# Side-chain replacements in a minibinder against acylphosphatase

The target was acylphosphatase from *Synechococcus* sp., a small enzyme that hydrolyses acyl phosphates. Its site comprised one face of a helix and the adjoining loops and strands.

Target sequence: MSRGKHKPTITTERWRFFVEGKVQGVGFRQGCCRRAMDLGLSGWVRNLPDGRVEVQAEGTPMALSELRLWCERGPADARVSQVRPSQLPITGADWFEIRS

Starting minibinder, 79 residues: MSEKEVLYDLEFVPEMLGKLAKRFDKEKDIEKKKKIVRYALRLMENAIKQGIFPKMPEDQQKAFKELKEKFEKFLKENQ

In silico complex, binder last:
Amino acid sequence: MSRGKHKPTITTERWRFFVEGKVQGVGFRQGCCRRAMDLGLSGWVRNLPDGRVEVQAEGTPMALSELRLWCERGPADARVSQVRPSQLPITGADWFEIRS
Amino acid sequence: MSEKEVLYDLEFVPEMLGKLAKRFDKEKDIEKKKKIVRYALRLMENAIKQGIFPKMPEDQQKAFKELKEKFEKFLKENQ
Repeated sequence: MSRGKHKPTITTERWRFFVEGKVQGVGFRQGCCRRAMDLGLSGWVRNLPDGRVEVQAEGTPMALSELRLWCERGPADARVSQVRPSQLPITGADWFEIRS
Repeated sequence: MSEKEVLYDLEFVPEMLGKLAKRFDKEKDIEKKKKIVRYALRLMENAIKQGIFPKMPEDQQKAFKELKEKFEKFLKENQ
């Protein structure tokens, strides 16, 4: 990846974050959606049956890094123990939403 | 489903509907407008089913109903 005087990199990436801890019933999906929209990310967030939260977000690496940092803390009532990221193929999603 | 989760939605729903309405007004692509409307209507229907709507302040309830009617009409006229 070039730096400095070379052309800027305008990239779109898609990432999945599996969020573990006390993360359901604490406003995580709402907070995540607010943050993602403020960052200009598309994708979605949902609760998983096993107690985890799954986030899929698509956008610039910088915005994705900011969302990941937010996910590691979560909203005030959350206690996040682990965020597990993996990269996915992009989908061209246009907005960010909550999925149940 | 907890009582606390209902309270989170009470704050989130009107905030998100406001953002979606602004996006709708700015969006020029009719297919993207339809996607915004479908999401907004799903959010509104869930708010009604989960009892969020009657807990909203009256001015927000009025705005909610007006937006719902506007968006339902939009889909009907553009399907």

All structures, and all judgements of whether binding rose, fell or held, were computed rather than measured. Each candidate was compared with the parent sequence, the best design up to that point. Target residues are identified as such below; all others belong to the binder.

## Lys4→Asn + Glu5→Tyr

The predicted effect of this pair was strongly negative. In the parent's first helix, Lys4 and Glu5 formed salt bridges with target Asp77 and Arg29, respectively. The candidate could not be placed reliably, plausibly because both complementary charges were gone.

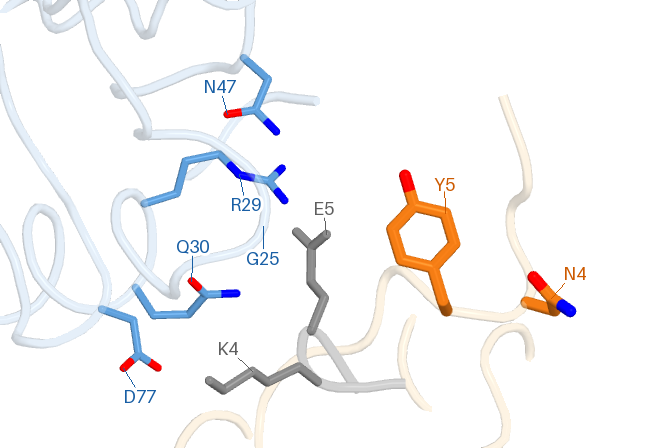
Glu5→Tyr + Lys4→Asn overlaid on the parent pose near target Arg29 and Asp77, with old side chains gray, new ones orange and target residues blue. These views use one predicted model apiece and draw its polar contacts as dashes; the text follows the consensus of the predictions, so the two can differ.

## Glu5→Tyr + Asp9→Tyr + Phe12→Trp + Tyr39→Asn

This candidate came out far behind in the prediction, with no dependable binding geometry. Phe12 had nestled among target Gln30, Cys33, Arg34 and Ile98, Asp9 had hydrogen-bonded to target Gln30, and Tyr39 had rested against target Trp95 and Glu97. Bulkier rings may have crowded the first helix, while asparagine offered less packing surface in the second.

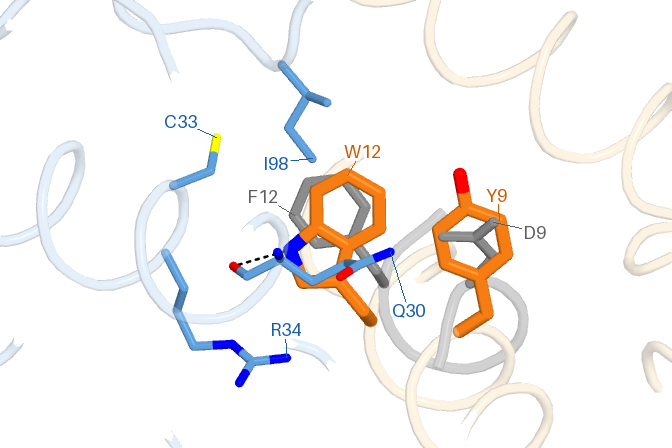
Phe12→Trp + Asp9→Tyr beside target Gln30, Cys33, Arg34 and Ile98.

## Glu11→Asp + Lys35→Glu + Tyr39→Trp + Arg42→Ala

These replacements had a large negative predicted effect. Lys35 and Arg42 had paired with target Asp94 and Glu97. Reversing one charge and deleting the other probably suited this acidic stretch poorly, although no trustworthy pose emerged to confirm it.

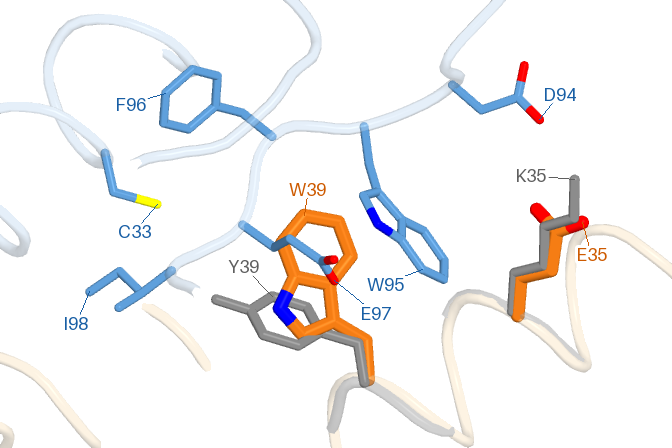
Tyr39→Trp + Lys35→Glu overlaid on the parent pose near target Asp94, Trp95 and Glu97.

## Lys4→Gln + Glu5→Pro + Glu11→Asp + Arg23→Tyr

The prediction put this candidate behind and left its placement uncertain. It removed the salt-bridging charges at positions 4 and 5 and replaced Arg23, which had lain against target Met37. Proline, lacking a backbone amide hydrogen, may also have disturbed the helix.

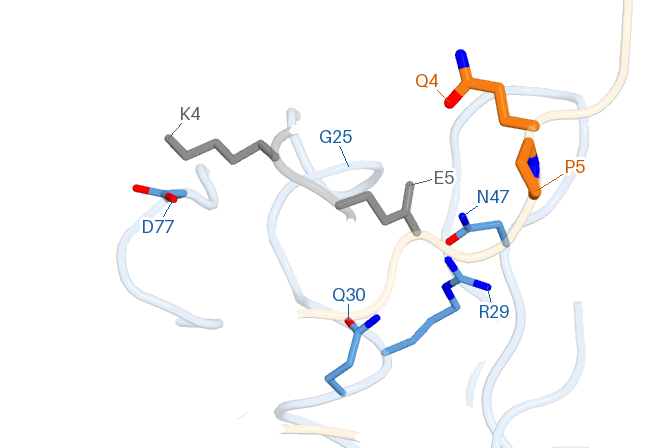
Lys4→Gln + Glu5→Pro overlaid on the parent pose near target Arg29 and Asp77.

## Ser2→Asp + Glu5→Asp + Glu27→Phe

The predicted effect was positive, and this candidate became the parent sequence. Loop position 27, previously without a stable partner, now laid a ring against target Asp94 and Trp95. The shorter Asp5 kept the salt bridge to target Arg29, while Asp2 only grazed target Ser100.

The binder shifted, bringing Leu20 against target Trp95 and pairing Asp9 with target Arg34. Lys4 and Tyr8 lost their bonds to target Asp77, and Glu15 approached the like charge of target Asp38. Better burial of the tryptophan may have outweighed these costs.

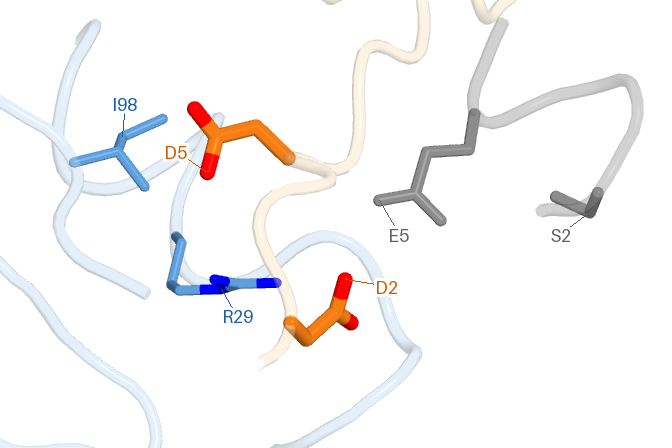
Glu5→Asp + Ser2→Asp with target Arg29 and Ile98, the old binder overlaid on the new pose.

## Glu11→Asp + Met16→Ile + Lys35→Arg + Ile48→Glu

This set came out ahead in the prediction and was carried forward. Each position kept its role: Asp11 brushed target Arg34, Ile16 met target Met37, Arg35 lay against target Trp95, and Glu48 had no lasting partner. Elsewhere, Arg42 regained its salt bridge to target Glu97, a possible contributor that could not be traced to one replacement.

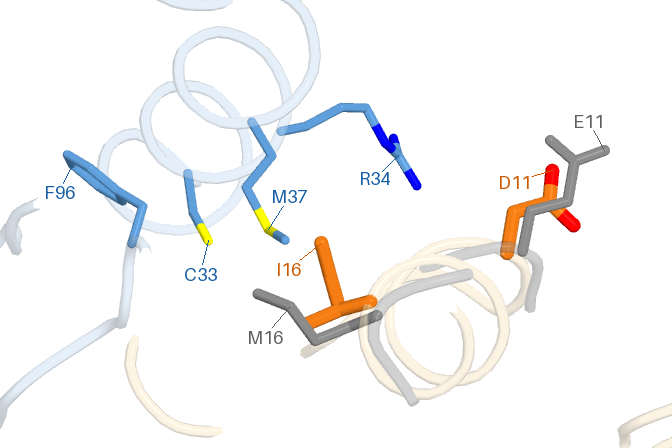
Met16→Ile + Glu11→Asp beside target Arg34 and Met37.

## Asp5→Glu + Asp9→Gln + Phe27→Glu + Tyr39→Arg

The predicted effect was roughly neutral, and the parent sequence was retained. Glu27 gave up the loop's packing, Gln9 lost the salt bridge to target Arg34, and Arg39 kept only target Trp95 among its partners. In apparent compensation, the binder moved, Tyr8 settled against target Val26 and Gly27, and Glu5 added a hydrogen bond to target Gln30.

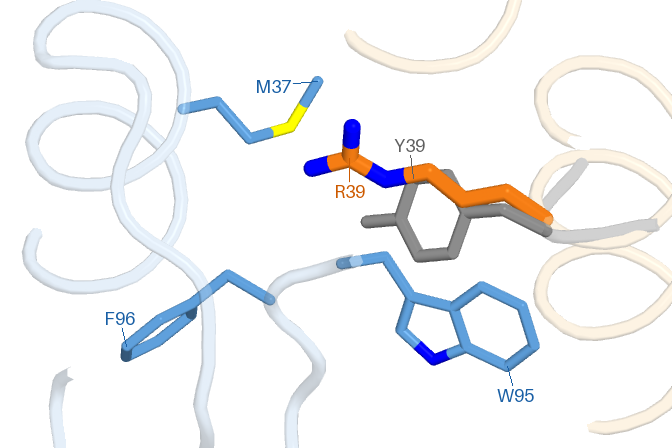
Tyr39→Arg near target Trp95 and Phe96, the old binder overlaid on the new pose.

## Leu7→Lys + Arg23→Phe + Met56→Phe

In the prediction, this candidate fell behind. Phe23 exchanged a hydrogen bond to the backbone of target Asp94 for nonpolar contact with target Met37 and Trp95. Lys7 paired with target Asp77, and Phe56 found no steady partner. The pose shifted, costing Asp9 its salt bridge to target Arg34 and a backbone hydrogen bond to target Gln30, which may have outweighed the gains.

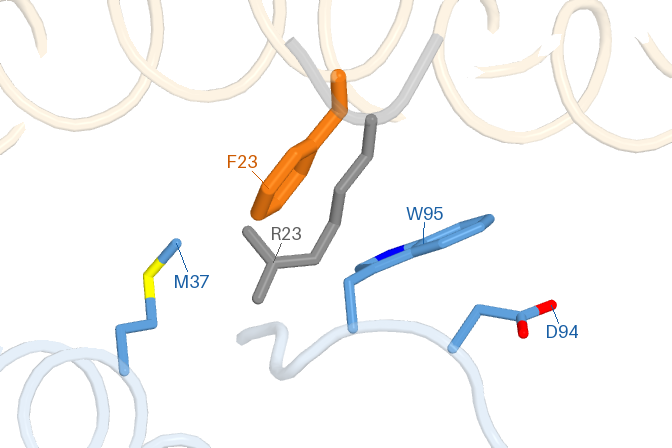
Arg23→Phe beside target Met37, Asp94 and Trp95.

## Lys4→Leu + Ile16→Met + Phe27→His + Arg42→Pro

Together these had a strongly negative predicted effect, and no reliable complex emerged. Proline removed the charge that had paired with target Glu97 and may have broken the second helix. Histidine also made the ring that had faced target Trp95 more polar.

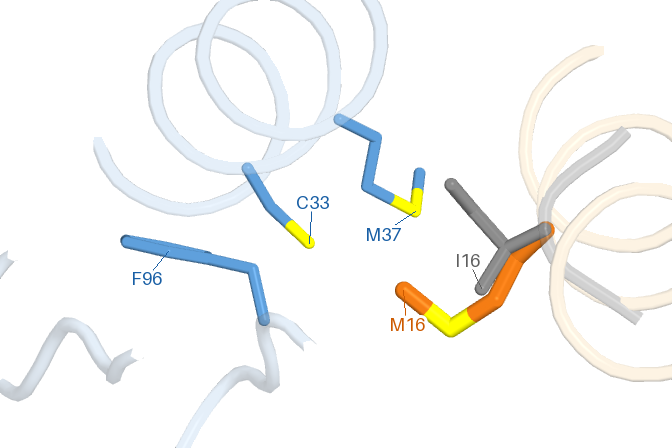
Ile16→Met beside target Cys33, Met37 and Phe96.

## Glu3→Asp + Arg23→Phe

This pair came out behind in the prediction. Asp3 merely skimmed target Gly25, while Phe23 met target Trp95 but could not hydrogen-bond to target Asp94. In this setting, the new packing apparently did not repay what was lost.

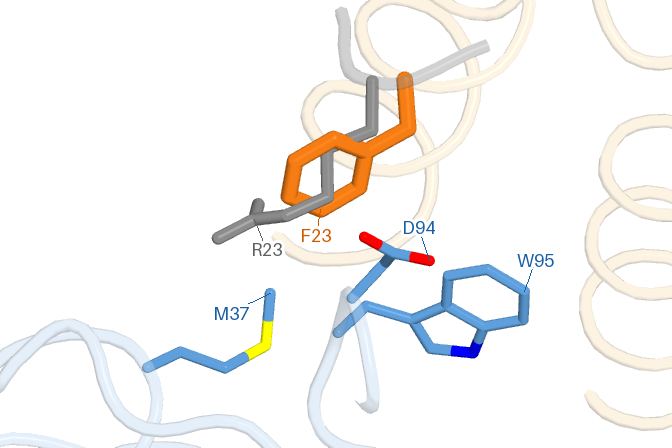
Arg23→Phe with target Met37, Asp94 and Trp95.

## Arg23→Phe + Gln50→Asn

Here the predicted effect was negative. Phe23 made the same exchange, and position 50 had no stable target contact before or after. Asp9 also lost a hydrogen bond to target Gln30, a possible further cost.

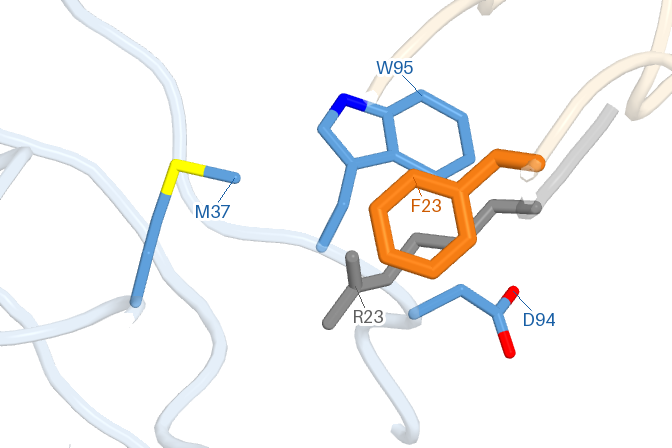
Arg23→Phe near target Met37, Asp94 and Trp95.

## Leu7→Lys + Leu10→Pro + Arg23→Phe + Pro57→Lys

This candidate came out ahead in the prediction and became the parent sequence. Lys7 made a backbone hydrogen bond with target Gln30, whereas Pro10 and Lys57 had no persistent partners. As in the preceding candidate, Phe23 lay against target Trp95 and Asp9 lost a bond to target Gln30. The different outcome therefore pointed to the accompanying replacements, perhaps through an adjustment of the first helix, but the contacts did not settle the cause.

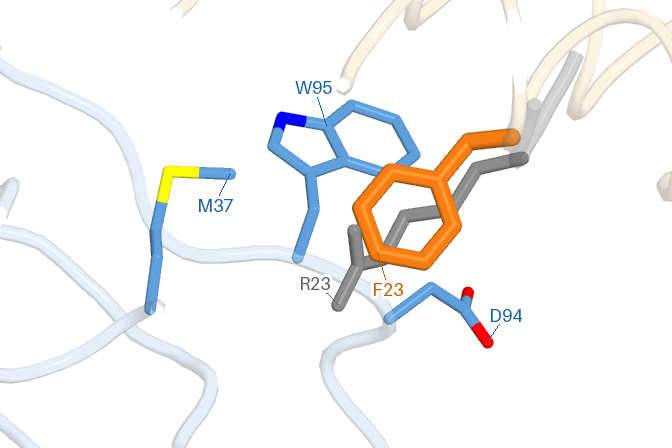
Arg23→Phe alongside target Met37, Asp94 and Trp95.

## Asp5→Glu + Val6→Ile + Phe27→Glu + Arg35→Lys

The prediction placed this set far behind. Glu5 kept the salt bridge to target Arg29 but traded hydrogen bonds with target Gly25 and Asn47 for contacts around target Gln30, which Ile6 grazed. Glu27 lost contact with target Asp94 and Trp95, and Lys35 lost the salt bridge to that aspartate. Since the replacements at 5 and 27 had appeared in a neutral candidate, their cost probably depended on context, here the simultaneous loss at 35.

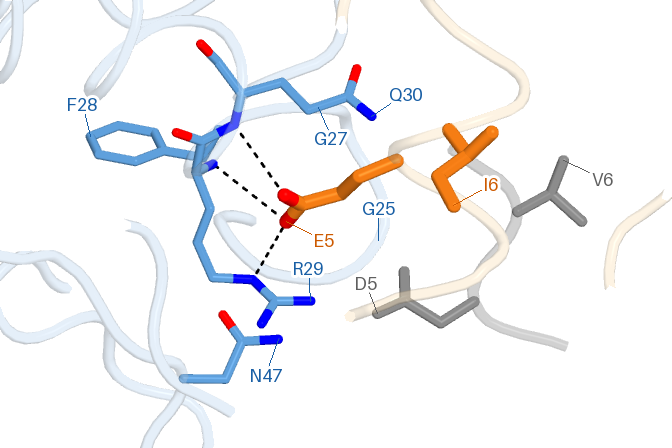
Asp5→Glu + Val6→Ile near target Gly25, Arg29, Gln30 and Asn47, the old binder overlaid on the new pose.

## Lys7→Leu + Asp11→Met + Lys19→Ile + Arg42→Glu

A large negative predicted effect followed these replacements. Ile19 still touched target Met37 but could not pair with target Asp38, Glu42 lost the bridge to target Glu97, and Leu7 lost the backbone bond to target Gln30. Removing positive charge opposite the target's acidic residues was a likely cause.

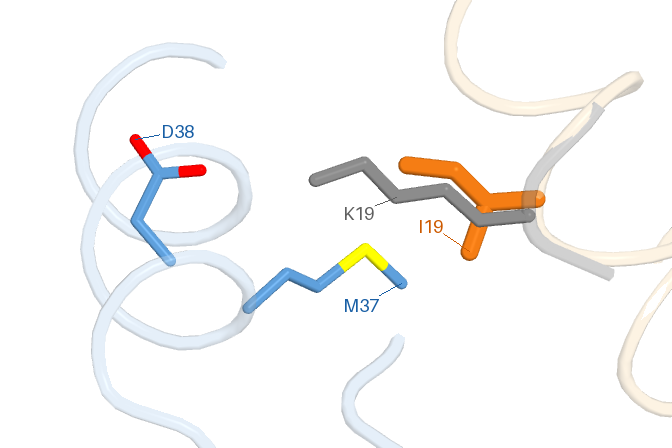
Lys19→Ile beside target Met37 and Asp38.

## Val6→Ile + Asp9→Met

The predicted effect of this pair was positive, and both were kept. Met9 exchanged a salt bridge with target Arg34 for packing against target Gln30, while Ile6 made no steady contact. Asp5 also closed against target Gln30, and Tyr8 against target Val26 and Gly27. This closer fit, with Glu15 no longer near target Asp38, may have outweighed the loss of the bridge between Arg42 and target Glu97.

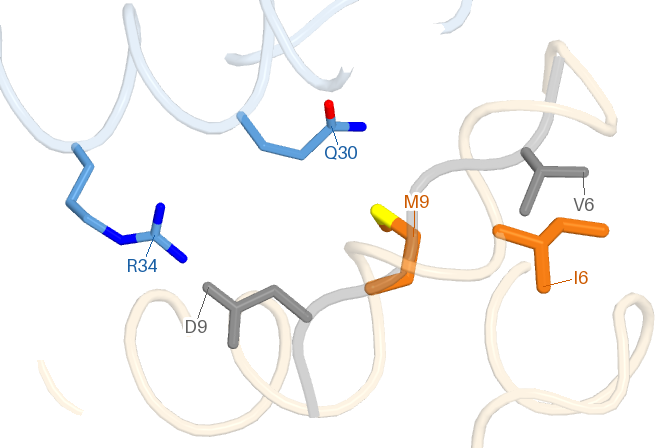
Asp9→Met + Val6→Ile beside target Gln30 and Arg34.

## Asp2→Asn + Lys4→Glu + Arg35→Lys + Leu43→Met

This candidate came out behind in the prediction. Glu4 sat more loosely against target Gly25, Lys35 lost the salt bridge to target Asp94, and Tyr39 left target Trp95; positions 2 and 43 had been marginal contacts. Lysine at 35 had reached the aspartate in the starting design, so arginine's longer reach may have mattered only in the later pose.

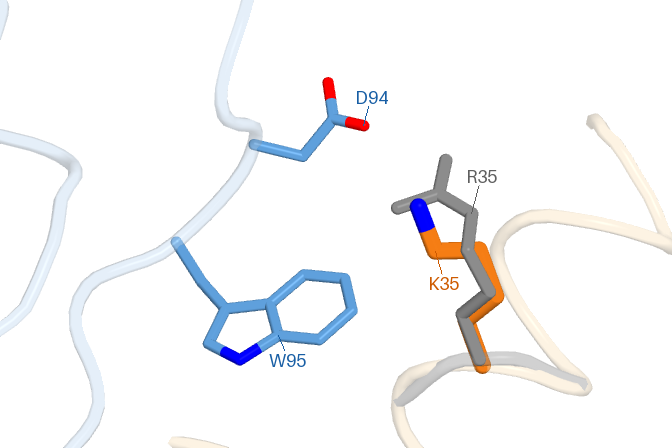
Arg35→Lys beside target Asp94 and Trp95.

## The final design and the target's preferences

The best design was the candidate that introduced Val6→Ile + Asp9→Met. It came out far ahead of the starting design in the prediction, with a confidently modelled interface.

Final sequence: MDEKDIKYMPDFVPEILGKLAKFFDKFKDIEKKKRIVRYALRLMENAEKQGIFPKMKEDQQKAFKELKEKFEKFLKENQ

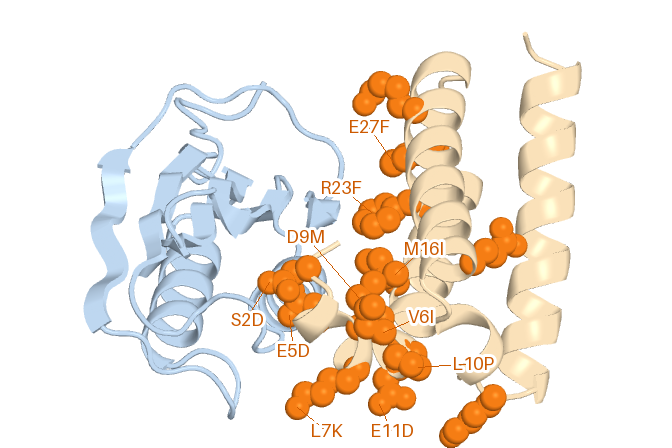
The final complex, with the target pale blue, the binder pale orange and side chains that differ from the start as orange spheres.

Along the first helix, the predictions favored a short acid at position 5, paired with target Arg29 and hydrogen-bonded to the backbone of target Val26 and Gly27. Tyr8 covered the same loop and bonded to target Asp77. Nonpolar Met9, Phe12 and Ile16 lined target Gln30, Cys33 and Met37, flanked by salt bridges from Glu15 to target Arg34 and from Lys19 to target Asp38.

Around target Trp95, the favored design gathered Phe23, Phe27, Ile36 and Tyr39, with basic Lys32 and Arg35 facing target Asp94. Because replacements were always made in groups, these preferences describe combinations; Phe23, in particular, came out ahead in only one setting. The predictions disfavored sets that removed the acid at 5, put bulkier rings at 9 and 12, or stripped positive charge from 4, 19, 35 or 42.